Mutational analysis of a nanobody against a tRNA synthetase RNA-binding protein

The target is a tRNA synthetase RNA-binding protein from Alphaproteobacteria, or possibly one domain of it. The binding site lies mostly on β-strands, where nonpolar side chains sit among charged ones. All structures and binding effects described here are computed, and none is measured.

Target sequence: MRLDKWLWVARFAKSRTLASALCTEGRVRINGRPTTKPHAPVRPGDVLVFAHPSGVRSIEIVAWAPRRVGAAEARKLYTDLAVEAVPATAENGRG

Starting nanobody sequence: QVQLVESGGGLVQAGGSLRLSCAASGSISIFNILGWYRQAPGKQREVVATSKTGGPPKYADSVKGRFTISRDNDKNTVDLQMNNLKPEDTADYYCRAFRILSEWDIASYWGQGTQVTVSS

Predicted complex (target, then binder):
Amino acid sequence: MRLDKWLWVARFAKSRTLASALCTEGRVRINGRPTTKPHAPVRPGDVLVFAHPSGVRSIEIVAWAPRRVGAAEARKLYTDLAVEAVPATAENGRG
Amino acid sequence: QVQLVESGGGLVQAGGSLRLSCAASGSISIFNILGWYRQAPGKQREVVATSKTGGPPKYADSVKGRFTISRDNDKNTVDLQMNNLKPEDTADYYCRAFRILSEWDIASYWGQGTQVTVSS
């Protein structure tokens, strides 16, 4: 599925136009690789990191739907990988 | 490099229980999220349960009240206790771990999977 369509279906953007703008603003990574292409292909298991008005979002794509879904169903399309209390550098910087 | 190894799968009758275990080769405390996933034949892989550091576990609706995810940082494991098993729980079960390297950089690791078959 297209990156922009998935962002809209999963309710990370209120419109297809805003979903495309999220992509073209250059602040999206798919599996660690930056992209500006709204048509970039995405699949279940892909990790997205992107700038959102609420802050940097990190998510795992779990599924997609053929059309935009309600908020409860949208949360089933991804796993939220929100940054938590375990800093990435705390233990590995010693190894 | 991190390795994840699942164990505990097998054949069980409906109504029975199994405990799956996922052992990590390094310190499990570096992972922000650990989860169990499953894939039944002909279906998409689905998330079953997730454990986030600092938060409550989350479960798929189909397993709530029956499955419990837990982690033990001392033993470097994340476990899935599965009770009251049903034939629709039949699937390959996979462990996945996510490591936050920076705000913009997330690493993830998959286990090889363990098969669970629930017969009537």

Each chain is numbered sequentially, without an antibody numbering scheme, and all mutations are in the 120-residue nanobody. At the start, its CDR3 supplies much of the interface: W104 lies against target R27, R29, V49, F50, A51 and V56, F98 rests on target E60 and L81, and R96 forms a salt bridge with target E60. Outside that loop, binder I33 meets target L81, binder K52 hydrogen-bonds to the backbone of target D80, and binder D61 pairs with target K76.

1. The I100→Y/S102→W variant is predicted to associate far less readily than the starting design, which remains the best so far. In CDR3, I100 only grazes target L81, and S102 has no stable partner. The variant cannot be placed reliably on the target, so contacts offer no explanation, although the loop may lack room for the added aromatic bulk.

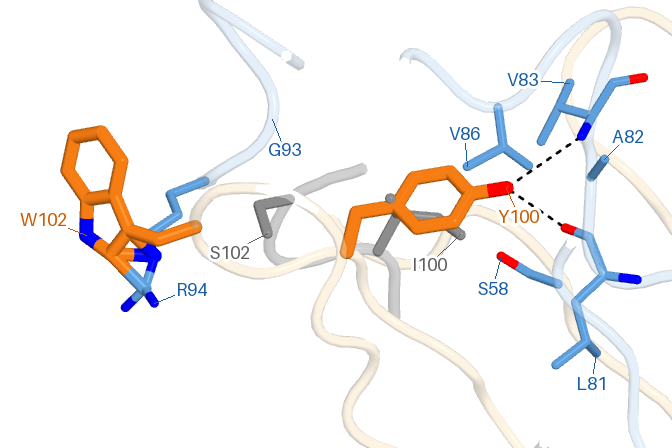
The I100→Y/S102→W site near target L81, A82 and V83, with old side chains gray, new ones orange and target residues blue. Dashes in these pictures mark polar contacts in a single prediction; the text goes by what most predictions agree on, which may be fewer bonds.

2. Against the target, F98→Y/I100→F/W104→F is predicted to perform far worse than the starting design and is dropped. These CDR3 mutations add a hydroxyl to the ring that meets target E60 and L81, enlarge a marginal contact, and shrink the tryptophan that spans target R27 to V56. No dependable complex emerges, and their effects cannot be separated.

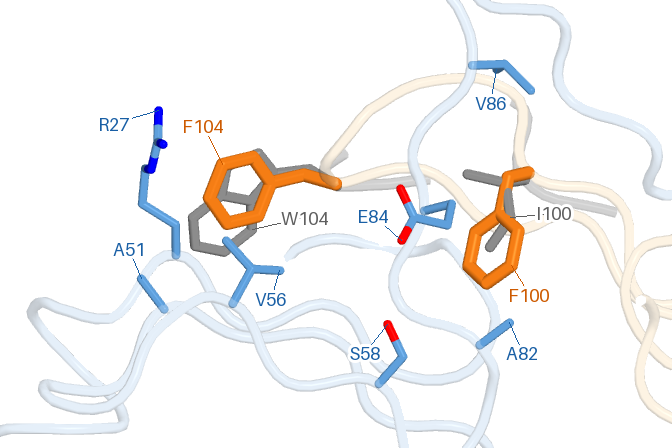
W104→F and I100→F beside target R27, A51, V56 and A82.

3. With N32→R/I33→V, the predicted binding is tighter, and the variant becomes the best design so far. In CDR1, the shorter V33 keeps the contact with target L81, while R32 finds no stable partner in place of the asparagine's light touch on target V83. The nanobody shifts, and its K58 gains a hydrogen bond to the backbone of target Y78. The benefit may come from this reseating.

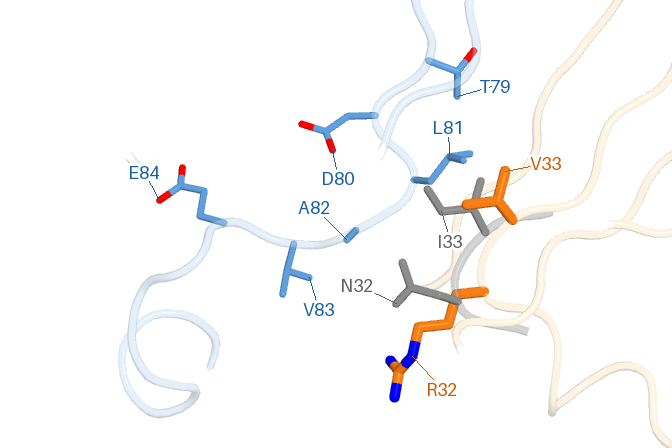
I33→V and N32→R near target L81, A82 and V83.

4. If V33→L/F98→Y/D105→I is made, the nanobody is expected to bind much worse, so these mutations are not kept. Binder V33 and F98 both lean on target L81, with F98 also reaching target V47 and E60, whereas binder D105 just brushes target R29. The variant has no trustworthy placement. F98→Y recurs from variant 2, hinting that a hydroxyl fits poorly here, but it is not tested alone.

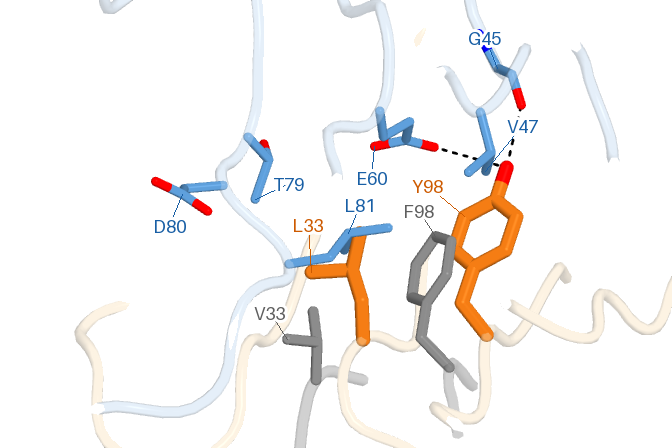
F98→Y and V33→L beside target V47, E60 and L81.

5. The V33→I/R96→P variant is predicted to associate far less readily than the best design so far and is set aside. Its position on the target is unresolved. Because the starting design accommodates I33, proline is the likelier cause: it can make neither R96's salt bridge to target E60 nor its hydrogen bond to the backbone of target G45, and it may distort the base of CDR3.

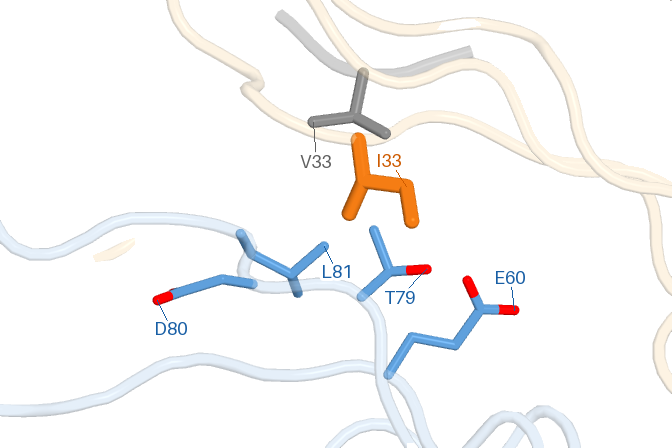
V33→I near target T79, D80 and L81.

6. Against the target, W104→K is predicted to perform worse than the best design so far, and tryptophan stays. The indole covers target R27, V49, F50, A51 and V56, while the residue's backbone hydrogen-bonds to target R29. Lysine retains only the contact with V56. This single mutation suggests that the patch needs a broad, flat side chain, and that a flexible cation suits its arginines poorly.

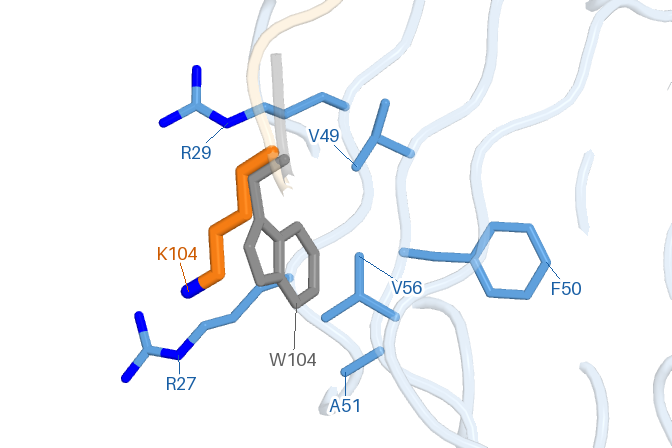
W104→K among target R27, R29, V49, F50, A51 and V56.

7. For L34→M/E103→P/I106→V versus the best design so far, the prediction is tighter binding, and all three mutations are carried forward. Position 34 in CDR1 has no lasting target contact before or after. In CDR3, P103 only skims target V49, V56 and S58, where glutamate rested on V56, and V106 keeps target V47 but gives up S58. These lighter contacts do not explain the gain, though proline may stiffen the loop beside W104.

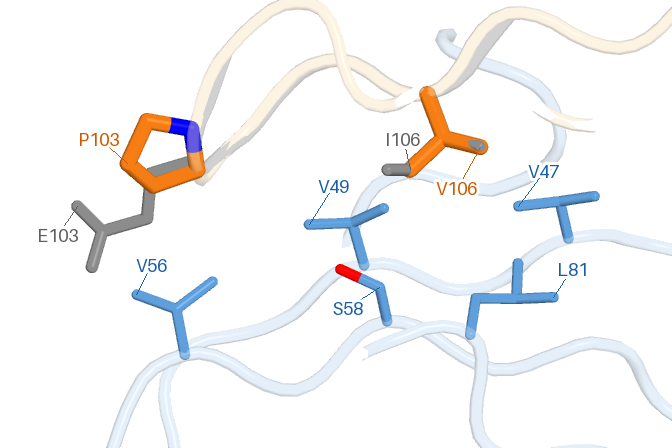
I106→V and E103→P near target V47, V49, V56 and S58.

8. If G54→S/P103→W/V106→I is made, the modelled binding is much worse, and the variant is discarded. S54 in CDR2 stays clear of the target, I106 regains target S58, and W103 spreads over target V56, E84, P87 and A90. Binder W104, however, trades its backbone hydrogen bond to target R29 for a packing contact. Since earlier designs tolerate I106, the large ring at 103 may be disturbing its neighbor.

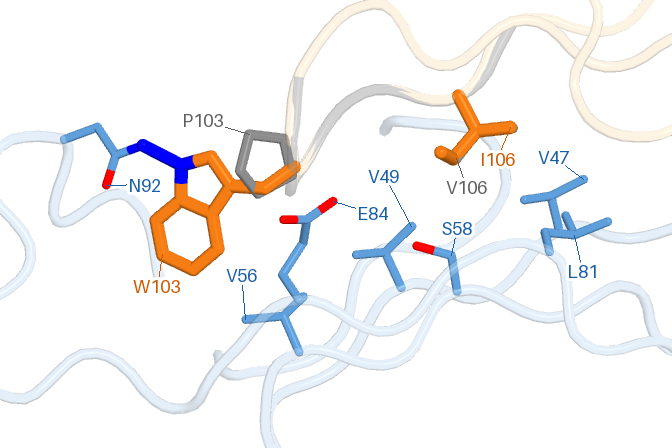
P103→W and V106→I near target V47, V56 and E84, with the old binder laid onto the new pose.

9. The T50→K/R96→L/V106→Y variant is predicted to associate far less readily than the best design so far and is not retained. It puts a long cation where T50 in CDR2 grazes target T79, removes the charge that pairs with target E60, and enlarges the side chain against target V47. No credible arrangement is found, and any of these changes could be responsible.

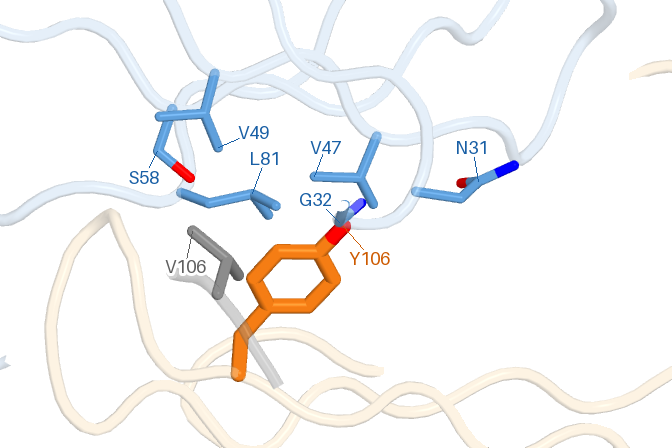
V106→Y near target V47, V49 and S58.

10. Against the target, K52→D/F98→I is predicted to perform far worse, leaving the best design unchanged. D52 loses the hydrogen bond to the backbone of target D80 and only brushes target T79, while I98 keeps target E60 but not L81. The nanobody shifts: its V33 also leaves L81, and its R32 moves from target V83 to D80 and L81. Those new contacts apparently cannot compensate, and aspartate near D80 may add repulsion.

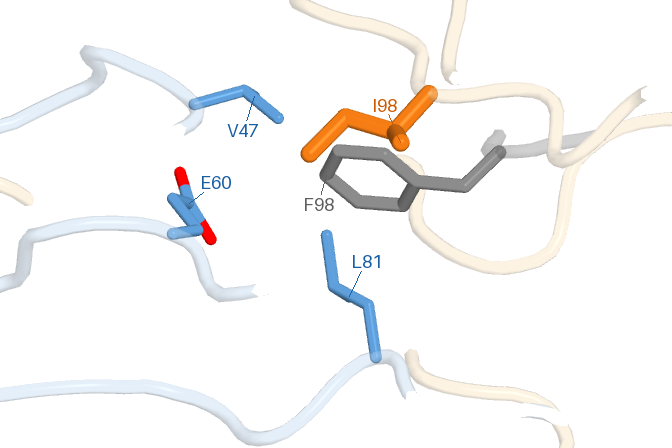
F98→I beside target V47, E60 and L81.

11. With R32→N/T53→R/G54→R, the predicted binding is about the same, and the best design so far stands. R32 by now rests on target V83, whereas N32 merely grazes target L81. Neither new CDR2 arginine engages the target steadily. Elsewhere, binder F98, I100 and W104 gain contacts with target V47, A82 and R29, respectively, which may offset the loss.

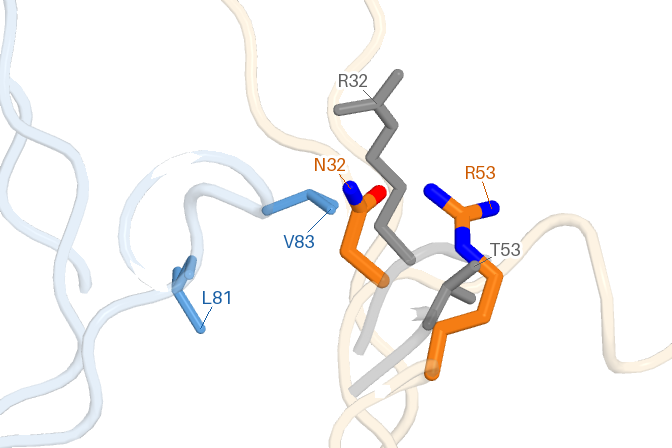
R32→N and T53→R near target L81 and V83.

12. If K58→E is made, the nanobody is expected to bind better, and this becomes the best design so far. By this stage the CDR2 lysine has no persistent target contact, and glutamate makes none either. Binder P103 gains target V86, and binder W104 settles against target R29. The charge reversal may suit the basic surface around target R75 and K76, although no direct salt bridge supports that inference.

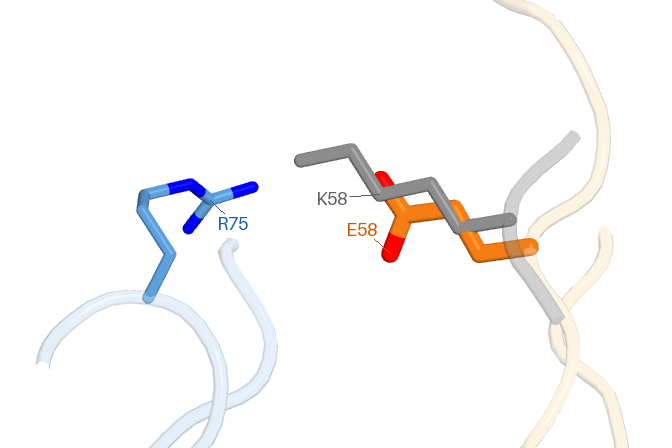
K58→E near target R75.

13. The T50→K/R96→K/P103→V variant is predicted to associate far less readily than the best design so far and is dropped. K96 preserves the bonds to target G45 and E60, K50 hydrogen-bonds to and lies against target T79, and V103 keeps target V56 and V86 but loses E84. Binder K52 loses its bond to the backbone of target D80, perhaps displaced by the longer side chain at 50.

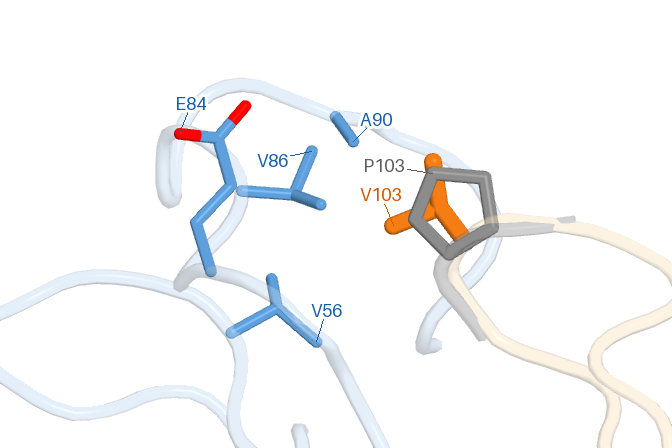
P103→V near target V56, E84 and V86.

14. Against the target, T50→K/P103→V/W104→N is predicted to perform far worse and is likewise dropped. K50 again presses on target T79, and V103 meets target V56, S58, A82 and E84. N104 only skims target R29 and V49, giving up the tryptophan's broad footprint and backbone hydrogen bond. Binder K52 and V106 also lose target D80 and V47, respectively, so the damage appears to be distributed.

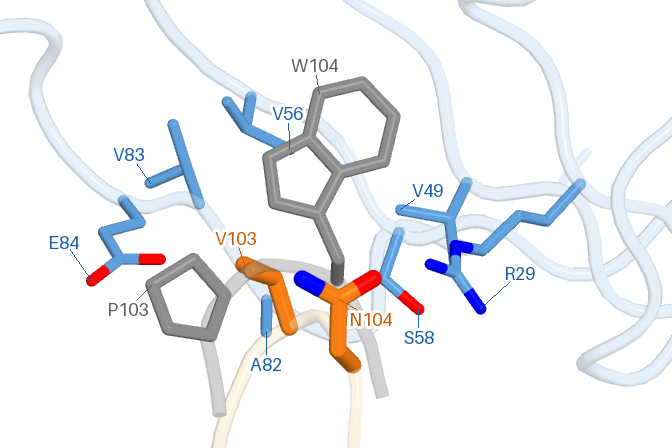
W104→N and P103→V near target R29, V49, V56 and E84.

15. For K52→W/T53→R/G54→E versus the best design so far, the prediction is tighter binding, and all three CDR2 mutations are adopted. W52 keeps the hydrogen bond to the backbone of target D80, so that bond does not require a positive charge. R53 and E54 have no steady partners. The contacts are essentially unchanged and do not reveal which mutation helps.

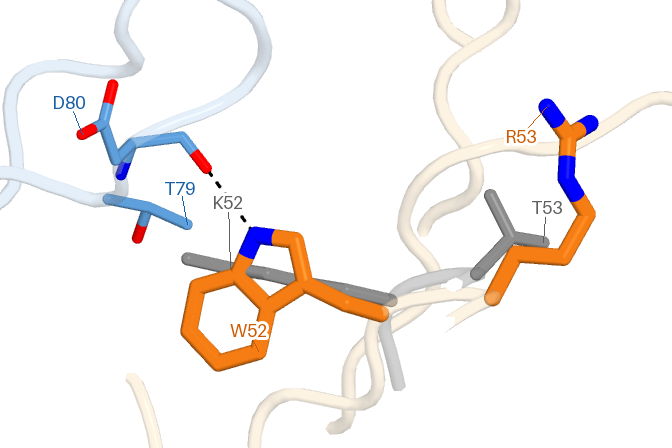
K52→W and T53→R near target T79 and D80.

16. If T50→L/P103→R is made, the computed binding is much worse, and neither mutation is kept. L50 lies against target T79, and R103 retains target V56 but loses E84. Binder W52 trades its bond to target D80 for contact with T79, V33 leaves target L81, and R32 loses the salt bridge it now makes with target E84. A new salt bridge from binder D105 to target R29 evidently falls short. Crowding at 50 is again plausible, though position 103 changes too.

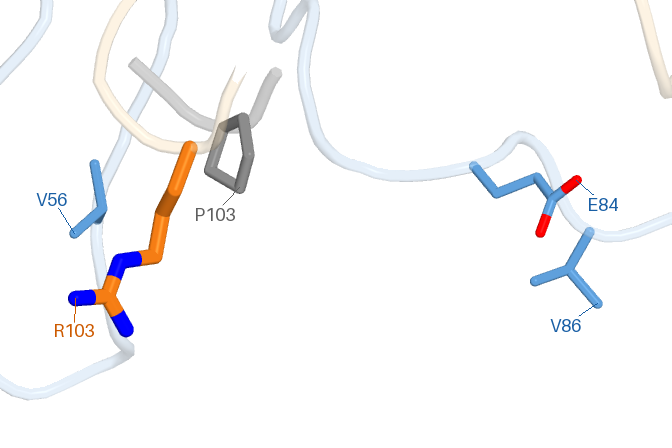
P103→R near target V56, E84 and V86.

17. The R32→N/F98→I/P103→T variant is predicted to associate far less readily than the best design so far and is discarded. It removes the arginine that meets target A82 and E84, the ring that spans target V47, E60 and L81, and the proline against target V56 and E84. No reliable complex results. N32 is tolerated in variant 11, which casts more suspicion on the CDR3 mutations.

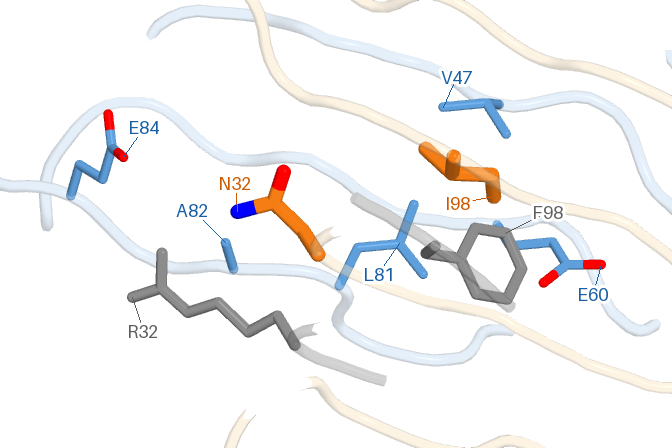
F98→I and R32→N near target V47, E60, L81 and E84.

The best design overall is variant 15, which carries N32→R/I33→V/L34→M/K52→W/T53→R/G54→E/K58→E/E103→P/I106→V. It is predicted to bind far better than the starting design, and its interface is modelled with confidence.

Final nanobody sequence: QVQLVESGGGLVQAGGSLRLSCAASGSISIFRVMGWYRQAPGKQREVVATSWREGPPEYADSVKGRFTISRDNDKNTVDLQMNNLKPEDTADYYCRAFRILSPWDVASYWGQGTQVTVSS

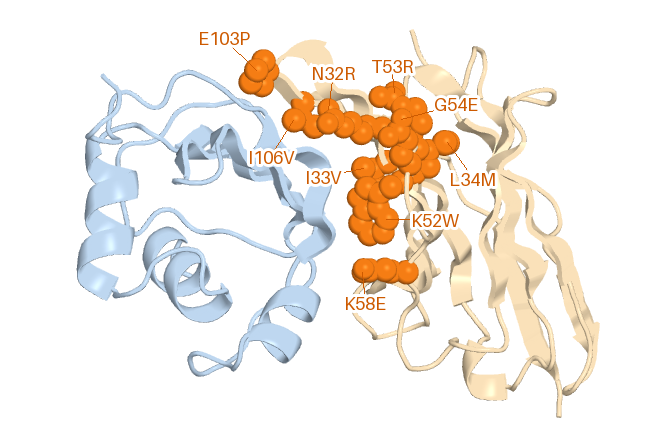
The whole final complex, with the target pale blue, the binder pale orange and side chains that differ from the start as orange spheres.

The predictions favor a binder that covers the target's strands with nonpolar side chains and secures them with polar contacts. Binder position 104 should be a broad aromatic, tryptophan, over target R27, R29, V49, F50, A51 and V56. Phenylalanine at 98 suits target V47, E60 and L81, supported by compact valines at 33 and 106, against target L81 and V47, and by I100 against target A82. Target E60 is best met by arginine at 96, which also bonds to the backbone of target G45, and by framework Y37. Position 52 should donate a hydrogen bond to the backbone of target D80. Around the rim, binder R32 and D61 pair with target E84 and K76, framework V47 meets target V62, and the predictions prefer glutamate to lysine at binder position 58 and keep proline at 103.

The predictions disfavor replacing W104, removing the positive charge at 96, substituting F98, placing an acid at 52, enlarging T50 and exchanging P103 for a larger residue. Apart from W104→K, these cautions rest on combined mutations. Added contacts offer little predicted benefit when they come at the cost of the hydrogen bonds to target D80 or R29.